Predicted effects of nanobody edits at a helical face of ribosome-binding factor A

The target is ribosome-binding factor A from Candidatus Berkelbacteria, a member of a protein family that helps mature the small ribosomal subunit. The sequence used here may be one domain of it. Every structure and every outcome below comes from a structure prediction model; no binding has been measured in an assay.

Target sequence: MSHRQEKLSALFKKEISILIQETIPEEMGIVTLTELELTANIKEAKVYISLLDKSKEKEALKILNANSKGFQYFLGRKFRMKFTPKLIFLIDHGLDNIEKIDKILRKVSKK

The starting binder is a nanobody of 113 residues, numbered sequentially along the chain shown rather than by an antibody scheme.

Starting binder sequence: EVQLVESGGGVVQPGGSLRLSCVASRIDFRYNNFAWYRQTPGNQRDWLATISPGGDTFYADSVKGRFTVSRDNAKNTVYLQMNSLRPEDTALYYCRDLLEGYWGQGTLVTVSS

Predicted starting complex, target first:
Amino acid sequence: MSHRQEKLSALFKKEISILIQETIPEEMGIVTLTELELTANIKEAKVYISLLDKSKEKEALKILNANSKGFQYFLGRKFRMKFTPKLIFLIDHGLDNIEKIDKILRKVSKK
Amino acid sequence: EVQLVESGGGVVQPGGSLRLSCVASRIDFRYNNFAWYRQTPGNQRDWLATISPGGDTFYADSVKGRFTVSRDNAKNTVYLQMNSLRPEDTALYYCRDLLEGYWGQGTLVTVSS
Repeated sequence: MSHRQEKLSALFKKEISILIQETIPEEMGIVTLTELELTANIKEAKVYISLLDKSKEKEALKILNANSKGFQYFLGRKFRMKFTPKLIFLIDHGLDNIEKIDKILRKVSKK
Repeated sequence: EVQLVESGGGVVQPGGSLRLSCVASRIDFRYNNFAWYRQTPGNQRDWLATISPGGDTFYADSVKGRFTVSRDNAKNTVYLQMNSLRPEDTALYYCRDLLEGYWGQGTLVTVSS
């Protein structure tokens, strides 16, 4: 990844985190942007999210992906970009695996 | 800057219907995401419905099946059709631009029994 892509990734993480907070209803609980992955051609950005309430994952993804064209338009205007990456929201299953392993370790270590 | 103007509020009896309108200006309406909220005194604004640029809709459980959000891109207008109204639907109703976070000034709906 180029130095320029790393700077862009950081800017996008900040702004997309705000857009998630503004778009996701409070009743879905806490939604966290965990990772942003730009493709090499900077035409797509994969936005990984994690939800505290796992039962809301599908609905949160549907809301965010349905609004992704608006987010792309907003980012392009804010950063005055000639080409703005398409946003694709995905669930970050890595946190689920860490929590699962931590629970197992807690059970084994208890007495 | 974005300007949102809600209208269509009023007084109705329980079981009645109202259609709220939100006219947006100074915005590229076709790319924008809109939501409806309501607020009762002493409480935070409650989310009701969201409509995406492509017309996909999402609803809070409390209004699902009774309320319908829609949009008319030619008129730069978002609608909230409210059916089977109840006294607890009495509130100040707001539309919101989700991209820049602007709020309208609200339209009052009173459902009196």

In the computed complex, the binder sits mainly on target helices. From its first loop (CDR1), Asp28 and Tyr31 rest against target Tyr73, and Asn33 hydrogen-bonds to target Asn67. From the second (CDR2), Ser52 and Asp56 touch target Ala66, while Phe58 lies against Lys62, Ile63 and Ala66. From the third (CDR3), Arg96 forms a salt bridge with target Glu22, Leu99 nestles among Gly70, Phe71 and Phe74, and Glu100 contacts Phe74 and pairs with Arg77. Framework residue Trp47 covers target Pro25 and Glu27. This design is the first template, and each step below is compared with the template current at that point.

The first step makes two neighbouring edits in CDR2, p.Phe58Tyr + p.Tyr59Asn. The pair is predicted to be strongly harmful, and the template stands. Phe58 begins against target Lys62, Ile63 and Ala66, whereas Tyr59 has no steady contact. With both edits, the model no longer places the binder reliably, so no new contacts can be read. The added hydroxyl of Tyr58 may suit the greasy side of this patch poorly, but the two edits are not separated.

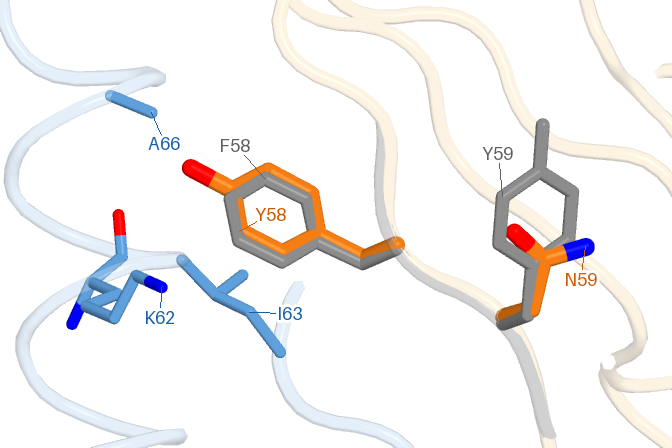
Close-up of p.Phe58Tyr + p.Tyr59Asn laid onto the earlier design's pose, with old side chains in gray, new ones in orange and target Lys62, Ile63 and Ala66 in blue. Here and below, any dashes link polar atoms that lie close in one sampled model; the discussion ignores those that don't recur across predictions.

The next step edits the tip of CDR2 with p.Ser52Ala + p.Pro53Val. Together these are predicted to be helpful, and the edited design becomes the template. Ser52 touches target Ala66; Ala52 touches both Ala66 and Asn67. Val53 has only a slight contact with Gly70, as Pro53 had with Ala66, Asn67 and Gly70. Elsewhere, the side chain of Asn33 gains a hydrogen bond to the backbone of Asn67. A small nonpolar residue at 52 plausibly suits Ala66, though the pair shares the credit.

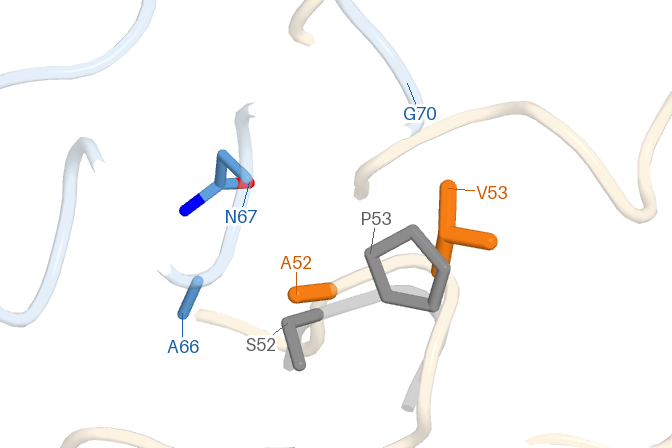
Close-up of p.Ser52Ala + p.Pro53Val with target Ala66, Asn67 and Gly70.

Four edits across CDR1 and CDR3 follow: p.Asp28Leu + p.Asn33Leu + p.Arg96Tyr + p.Leu99Val. The model predicts the set to be strongly harmful, so the template is kept. Before the change, Asp28 hydrogen-bonds to target Tyr73, Asn33 to Asn67, Arg96 pairs with Glu22, and Leu99 fills the space by Gly70, Phe71 and Phe74. Afterwards the placement is too uncertain to read. Tyr96 cannot replace the positive charge facing Glu22, which is one likely cost among four edits.

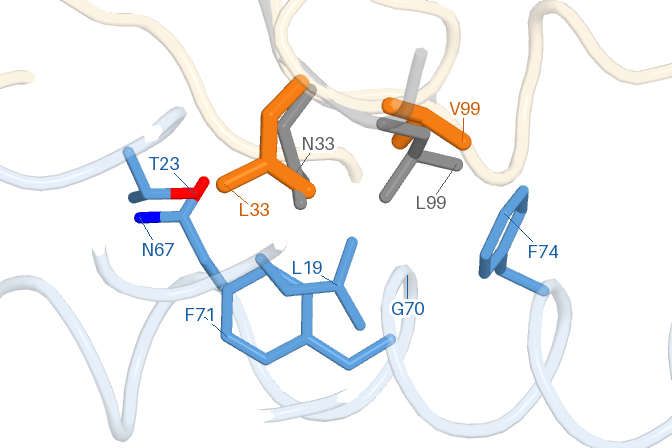
Close-up of p.Leu99Val and p.Asn33Leu laid onto the earlier design's pose, with target Leu19, Thr23, Asn67, Gly70, Phe71 and Phe74.

Another step spans all three loops with p.Tyr31Arg + p.Val53Tyr + p.Leu99Met + p.Glu100Arg. It too is predicted to be strongly harmful and is not carried forward. In the template, Tyr31 lies on target Tyr73, Val53 grazes Gly70, Leu99 sits by Gly70, Phe71 and Phe74, and Glu100 touches Phe74. None of these contacts can be traced confidently in the variant. Arg100 would bring a positive charge toward target Arg77, the partner of Glu100 in the starting design, and like charges repel; the other edits may matter as much.

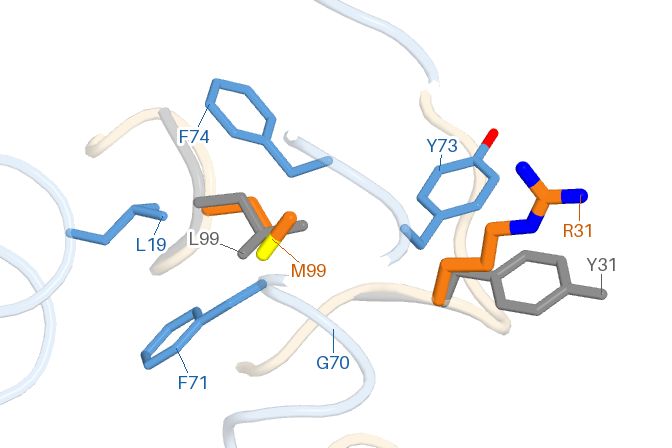
Close-up of p.Leu99Met and p.Tyr31Arg laid onto the earlier design's pose, with target Leu19, Gly70, Phe71, Tyr73 and Phe74.

Two adjacent CDR3 residues change in p.Glu100Leu + p.Gly101Asp. The prediction is again strongly harmful, leaving the template as it was. Glu100 rests on target Phe74 and Gly101 lies just within reach of Glu22; in the variant, neither position has a trustworthy placement. Asp101 would put a negative charge near the negative Glu22, a plausible source of repulsion, although Leu100 could also contribute.

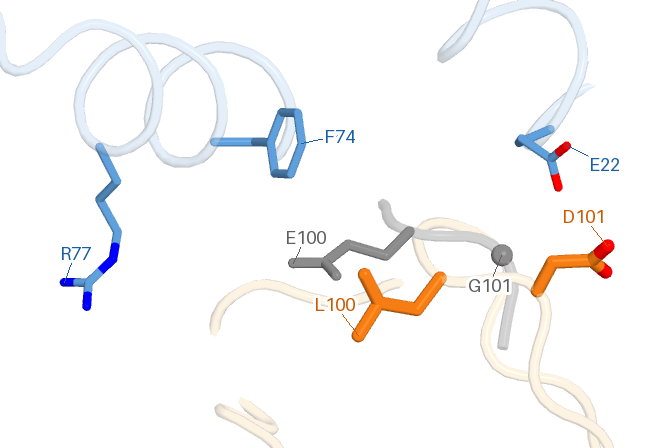
Close-up of p.Glu100Leu + p.Gly101Asp with target Glu22, Phe74 and Arg77.

Methionine replaces two aromatic residues in p.Tyr31Met + p.Phe58Met. This pair is predicted to be strongly harmful, and the template does not change. Tyr31 starts against target Tyr73, and Phe58 against Lys62, Ile63 and Ala66; with both replaced, the model loses a dependable pose. Methionine is nonpolar but lacks an aromatic ring, so it may be a poor stand-in at one or both positions.

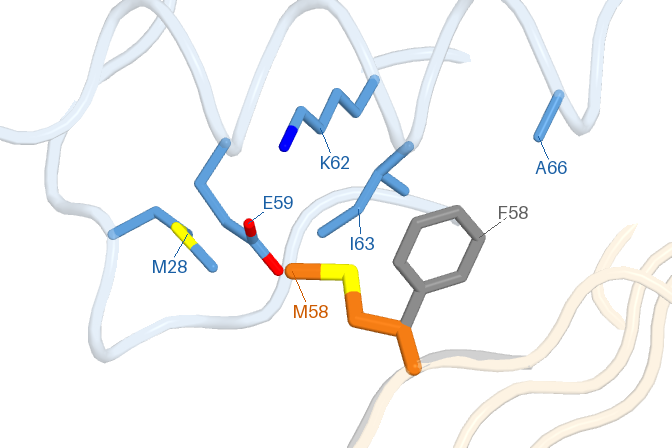
Close-up of p.Phe58Met laid onto the earlier design's pose, with target Met28, Glu59, Lys62, Ile63 and Ala66.

In CDR1, the step p.Asp28Ser + p.Asn33Glu is likewise predicted to be strongly harmful; the template remains in place. Asp28 hydrogen-bonds to target Tyr73, and Asn33 bonds to both the side chain and the backbone of Asn67. The variant has no reliable arrangement to compare. Glu33 would place a charge against the uncharged Asn67, which may be unfavorable, but the contribution of Ser28 is unknown.

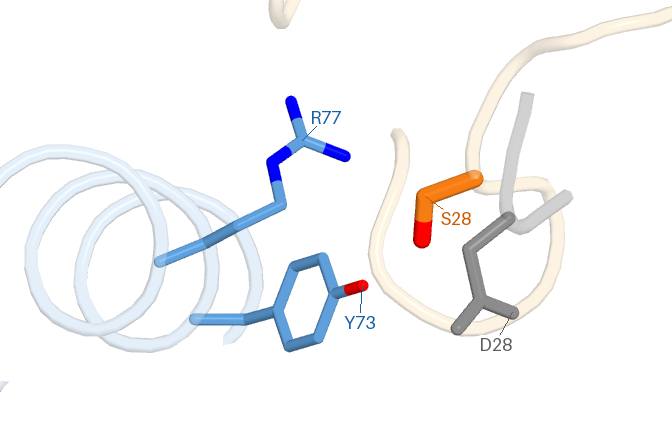
Close-up of p.Asp28Ser laid onto the earlier design's pose, with target Tyr73 and Arg77.

Position 33 changes again, now with a CDR2 residue, in p.Asn33Pro + p.Gly54Thr. The combination is predicted to be helpful and becomes the new template. Pro33 gives up the hydrogen bonds to target Asn67 but still rests against it. Thr54, where Gly54 had no steady contact, now touches Ala66 and forms a backbone-to-backbone hydrogen bond with it. Val53 also gains contact with Asn67 and a hydrogen bond to it from its own backbone, while Ala52 loses touch with Asn67 and Asp56 eases off Ala66. The new CDR2 contacts may outweigh the lost bonds, but the edits are not tested apart.

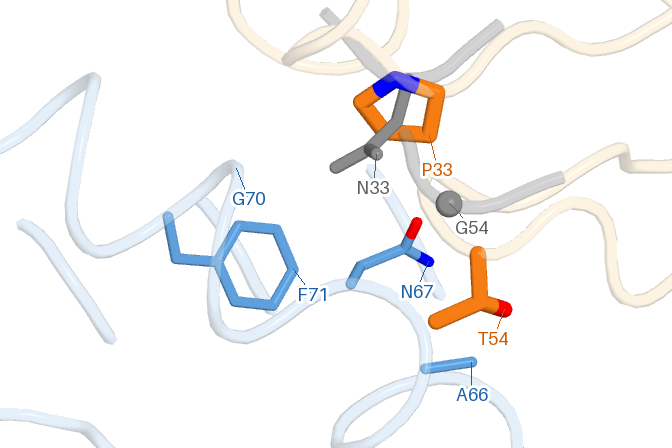
Close-up of p.Asn33Pro + p.Gly54Thr with target Ala66, Asn67, Gly70 and Phe71.

A four-part step, p.Asp28Asn + p.Asn32Tyr + p.Gly55Ser + p.Thr57Ala, is predicted to be helpful as a set, and it replaces the template. Asn28 keeps only a light touch on target Tyr73, without the hydrogen bond made by Asp28. Tyr32, in contrast, gains a hydrogen bond to Arg77 where Asn32 had no steady contact. Positions 55 and 57 face no steady target contact before or after. The bond from Tyr32 is the clearest candidate for the gain, though not an isolated one.

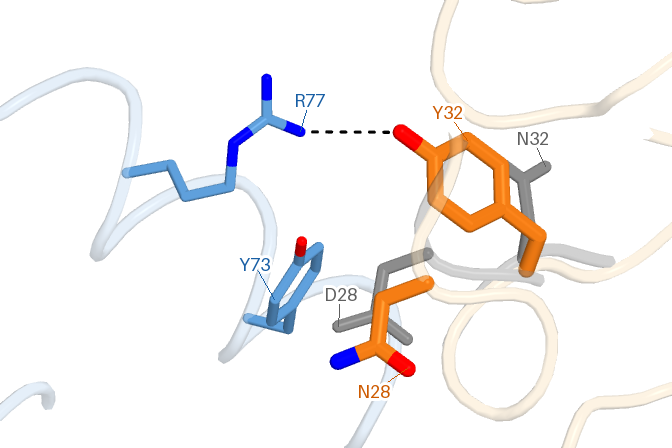
Close-up of p.Asp28Asn + p.Asn32Tyr with target Tyr73 and Arg77.

The step p.Asn28Ile + p.Asp56Glu is predicted to be harmless, with no real gain, so the template is retained. Ile28 makes fuller contact with target Tyr73 than Asn28 does, and Glu56 keeps the slight contact of Asp56 with Ala66. The backbone hydrogen bond between Thr54 and Ala66 disappears. The added contact and the lost bond may roughly cancel.

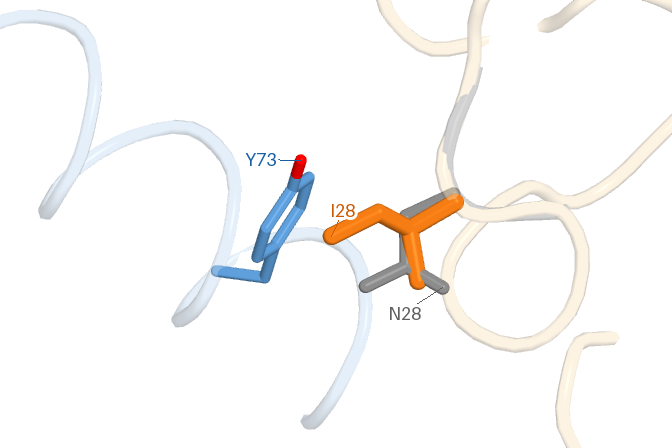
Close-up of p.Asn28Ile with target Tyr73.

With p.Arg30Glu + p.Thr54Ser, the outcome is also predicted to be harmless, and the template carries on. Residue 30 has no steady target contact as either Arg or Glu. Ser54 preserves both the touch on target Ala66 and the backbone hydrogen bond to it. Serine keeps the small size and hydroxyl of threonine, which fits the unchanged result.

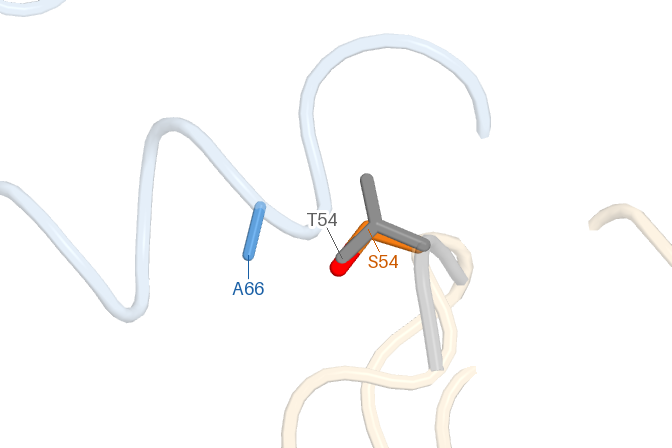
Close-up of p.Thr54Ser with target Ala66.

The serine returns with a different partner in p.Thr54Ser + p.Ala57Gly, and the pair is predicted to be neutral; the template is unchanged. Ser54 again keeps both interactions with target Ala66, and residue 57 makes no steady contact in either form. Two small changes that leave the contacts intact would be expected to matter little.

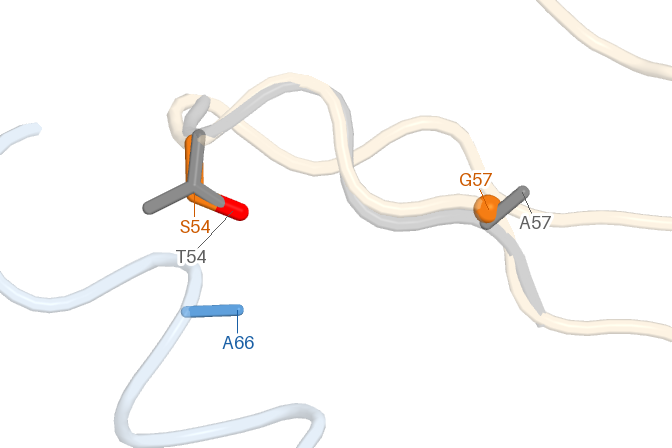
Close-up of p.Thr54Ser + p.Ala57Gly with target Ala66.

One CDR1 edit and one CDR3 edit combine in p.Tyr31Phe + p.Leu99Asp. They are predicted to be strongly harmful, and the template holds. Tyr31 lies on target Tyr73, and Leu99 sits among Gly70, Phe71 and Phe74; the variant offers no dependable view of either. Asp99 would put a charge beside two phenylalanines, a probable mismatch, while the effect of Phe31 stays unresolved.

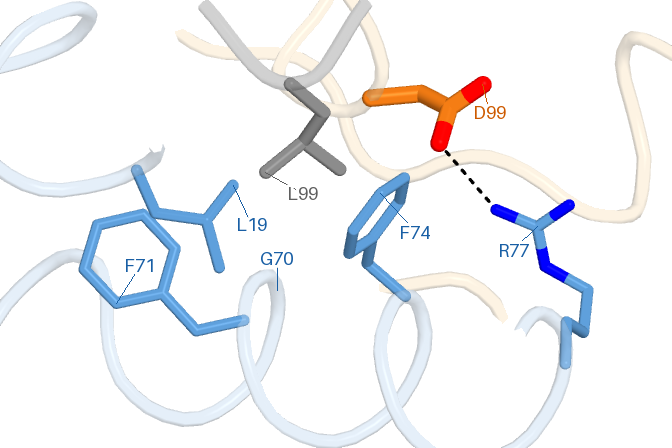
Close-up of p.Leu99Asp with target Leu19, Gly70, Phe71, Phe74 and Arg77.

Next come p.Asn28Pro + p.Ala52Ser + p.Val53Asp + p.Ala57Thr, predicted to be strongly harmful together and not adopted. Here the pose can still be read. Pro28 makes fuller contact with target Tyr73, Ser52 stays on Ala66, and Asp56 regains Ala66. However, Asp53 loses the backbone hydrogen bond to Asn67 and only skims its surroundings, Thr54 loses both interactions with Ala66, and Leu98 leaves Thr23. The charged Asp53 may fit less well than nonpolar Val53, but all four edits are present.

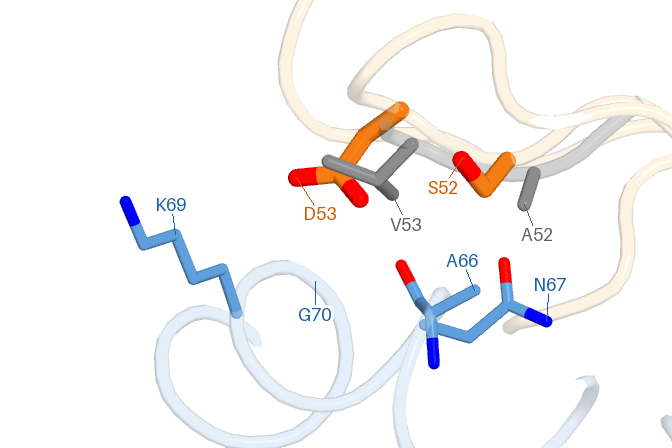
Close-up of p.Val53Asp + p.Ala52Ser with target Ala66, Asn67, Lys69 and Gly70.

Within CDR1, p.Tyr31Lys + p.Pro33Thr is predicted to be strongly harmful, so the template persists. Lys31 still lies against target Tyr73, and Thr33 keeps its contact with Asn67 while adding a hydrogen bond. Val53 loses its side contact with Asn67, and Thr54 its backbone bond to Ala66. These modest losses do not fully explain so large a drop, particularly as the same Thr54 bond vanishes harmlessly with Ile28 and Glu56.

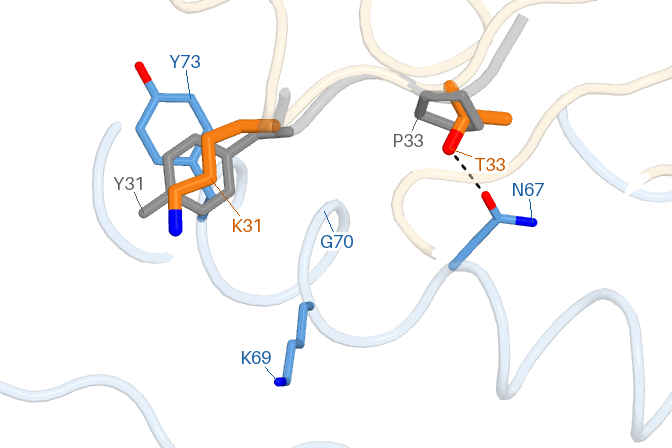
Close-up of p.Tyr31Lys + p.Pro33Thr with target Asn67, Lys69, Gly70 and Tyr73.

Four edits arrive together in p.Asn28Thr + p.Tyr32Ala + p.Pro33Leu + p.Leu99Ser. The set is predicted to be strongly harmful and is dropped. The template has Asn28 near target Tyr73, Tyr32 bonded to Arg77, Pro33 on Asn67, and Leu99 by Gly70, Phe71 and Phe74. No reliable pose shows what replaces them. Ser99 is smaller and more polar than leucine, so it probably fills the space by the phenylalanines less well, though Ala32 also removes a bonding group.

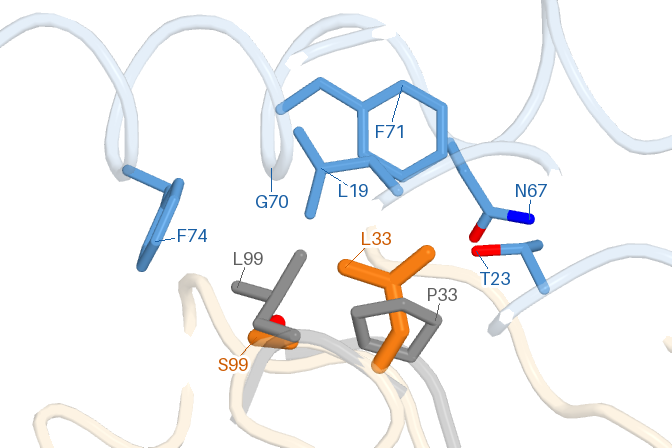
Close-up of p.Leu99Ser and p.Pro33Leu with target Leu19, Thr23, Asn67, Gly70, Phe71 and Phe74.

The step p.Tyr32Asp + p.Pro33Leu + p.Ala52Leu + p.Glu100Met is predicted to be strongly harmful as well, and the template is kept. Tyr32 and Glu100 both engage target Arg77 beforehand, by hydrogen bond and salt bridge, while Pro33 touches Asn67 and Ala52 touches Ala66. The variant's interface cannot be read with confidence. Met100 has no charge to pair with Arg77, one likely weakness among several.

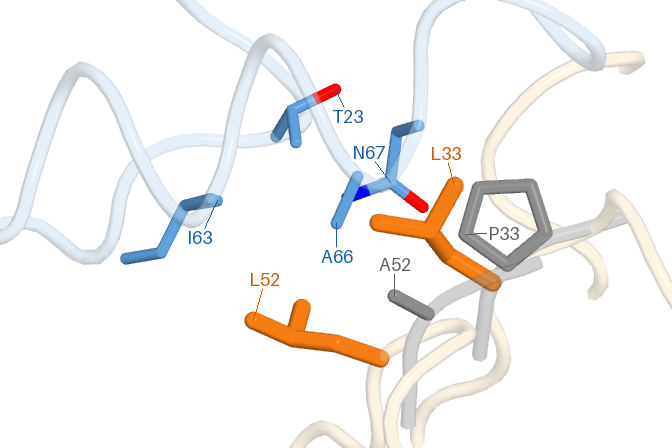
Close-up of p.Ala52Leu and p.Pro33Leu with target Thr23, Ile63, Ala66 and Asn67.

With p.Tyr32Arg + p.Ala52Val + p.Phe58Gly + p.Leu99Val, the prediction is strongly harmful, and the template survives intact. Tyr32 bonds to target Arg77, Ala52 meets Ala66, Phe58 covers Lys62, Ile63 and Ala66, and Leu99 lies by Gly70, Phe71 and Phe74. After the edits, the model has no settled placement. Gly58 has no side chain to cover that patch, a probable loss, but the set does not isolate it.

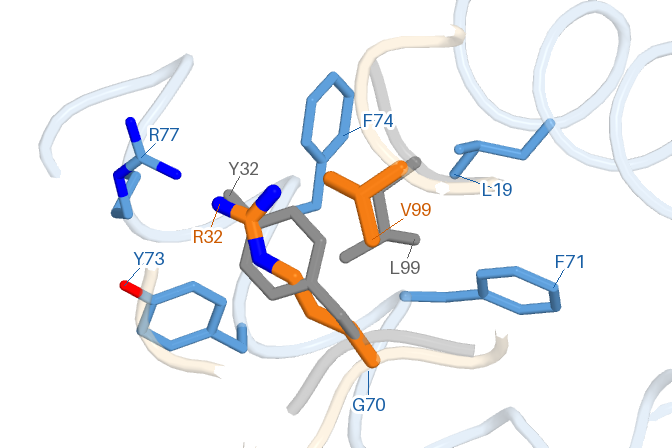
Close-up of p.Leu99Val and p.Tyr32Arg laid onto the earlier design's pose, with target Leu19, Gly70, Phe71, Tyr73, Phe74 and Arg77.

The best design overall is therefore the template formed by p.Asp28Asn + p.Asn32Tyr + p.Gly55Ser + p.Thr57Ala on top of the two earlier helpful steps. It is predicted to be far better than the starting binder, with a confidently modelled interface.

Final binder sequence: EVQLVESGGGVVQPGGSLRLSCVASRINFRYYPFAWYRQTPGNQRDWLATIAVTSDAFYADSVKGRFTVSRDNAKNTVYLQMNSLRPEDTALYYCRDLLEGYWGQGTLVTVSS

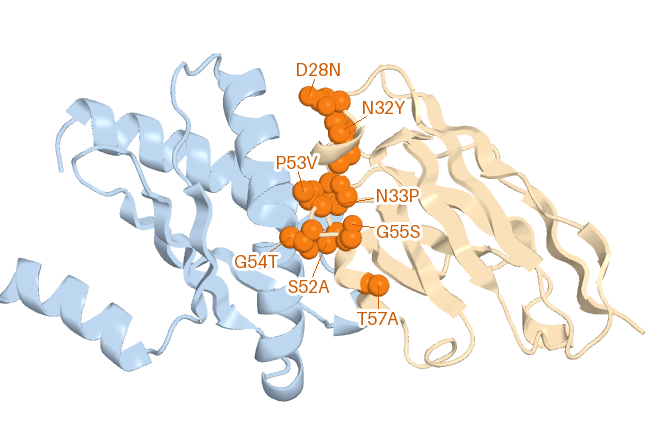
The whole final complex, with the target in pale blue, the binder in pale orange and the side chains that differ from the start as orange spheres.

For this target, the predictions favor a binder that combines nonpolar contact along the helices with charge pairing at the edges. In CDR3, they favor Leu99 beside target Gly70, Phe71 and Phe74, with Arg96 facing Glu22 and Glu100 facing Arg77. Valine, methionine, serine and aspartate at 99 all occur in strongly harmful sets, as do the replacements tried at 96 and 100. In CDR2, Phe58 is favored over tyrosine, methionine or glycine against Lys62, Ile63 and Ala66. Small residues suit the stretch facing Ala66: alanine at 52, and threonine or serine at 54, which look interchangeable. Valine at 53 is favored, whereas tyrosine and aspartate there appear only in harmful sets.

In CDR1, Tyr31 against target Tyr73 and Tyr32 bonded to Arg77 are the favored pair. Proline at 33 works in the best design, while leucine, glutamate and threonine appear only in harmful sets. Position 28 is more forgiving, accepting asparagine or isoleucine. Positions 30 and 57, which lack steady target contacts, tolerate the glutamate and glycine tried in harmless steps. Trp47 and Leu98 also touch the target but are never edited, so their importance is untested. Because every step joins at least two edits, these preferences remain provisional; the safest reading is to keep the central contacts, avoid misplaced charge, and test single edits next.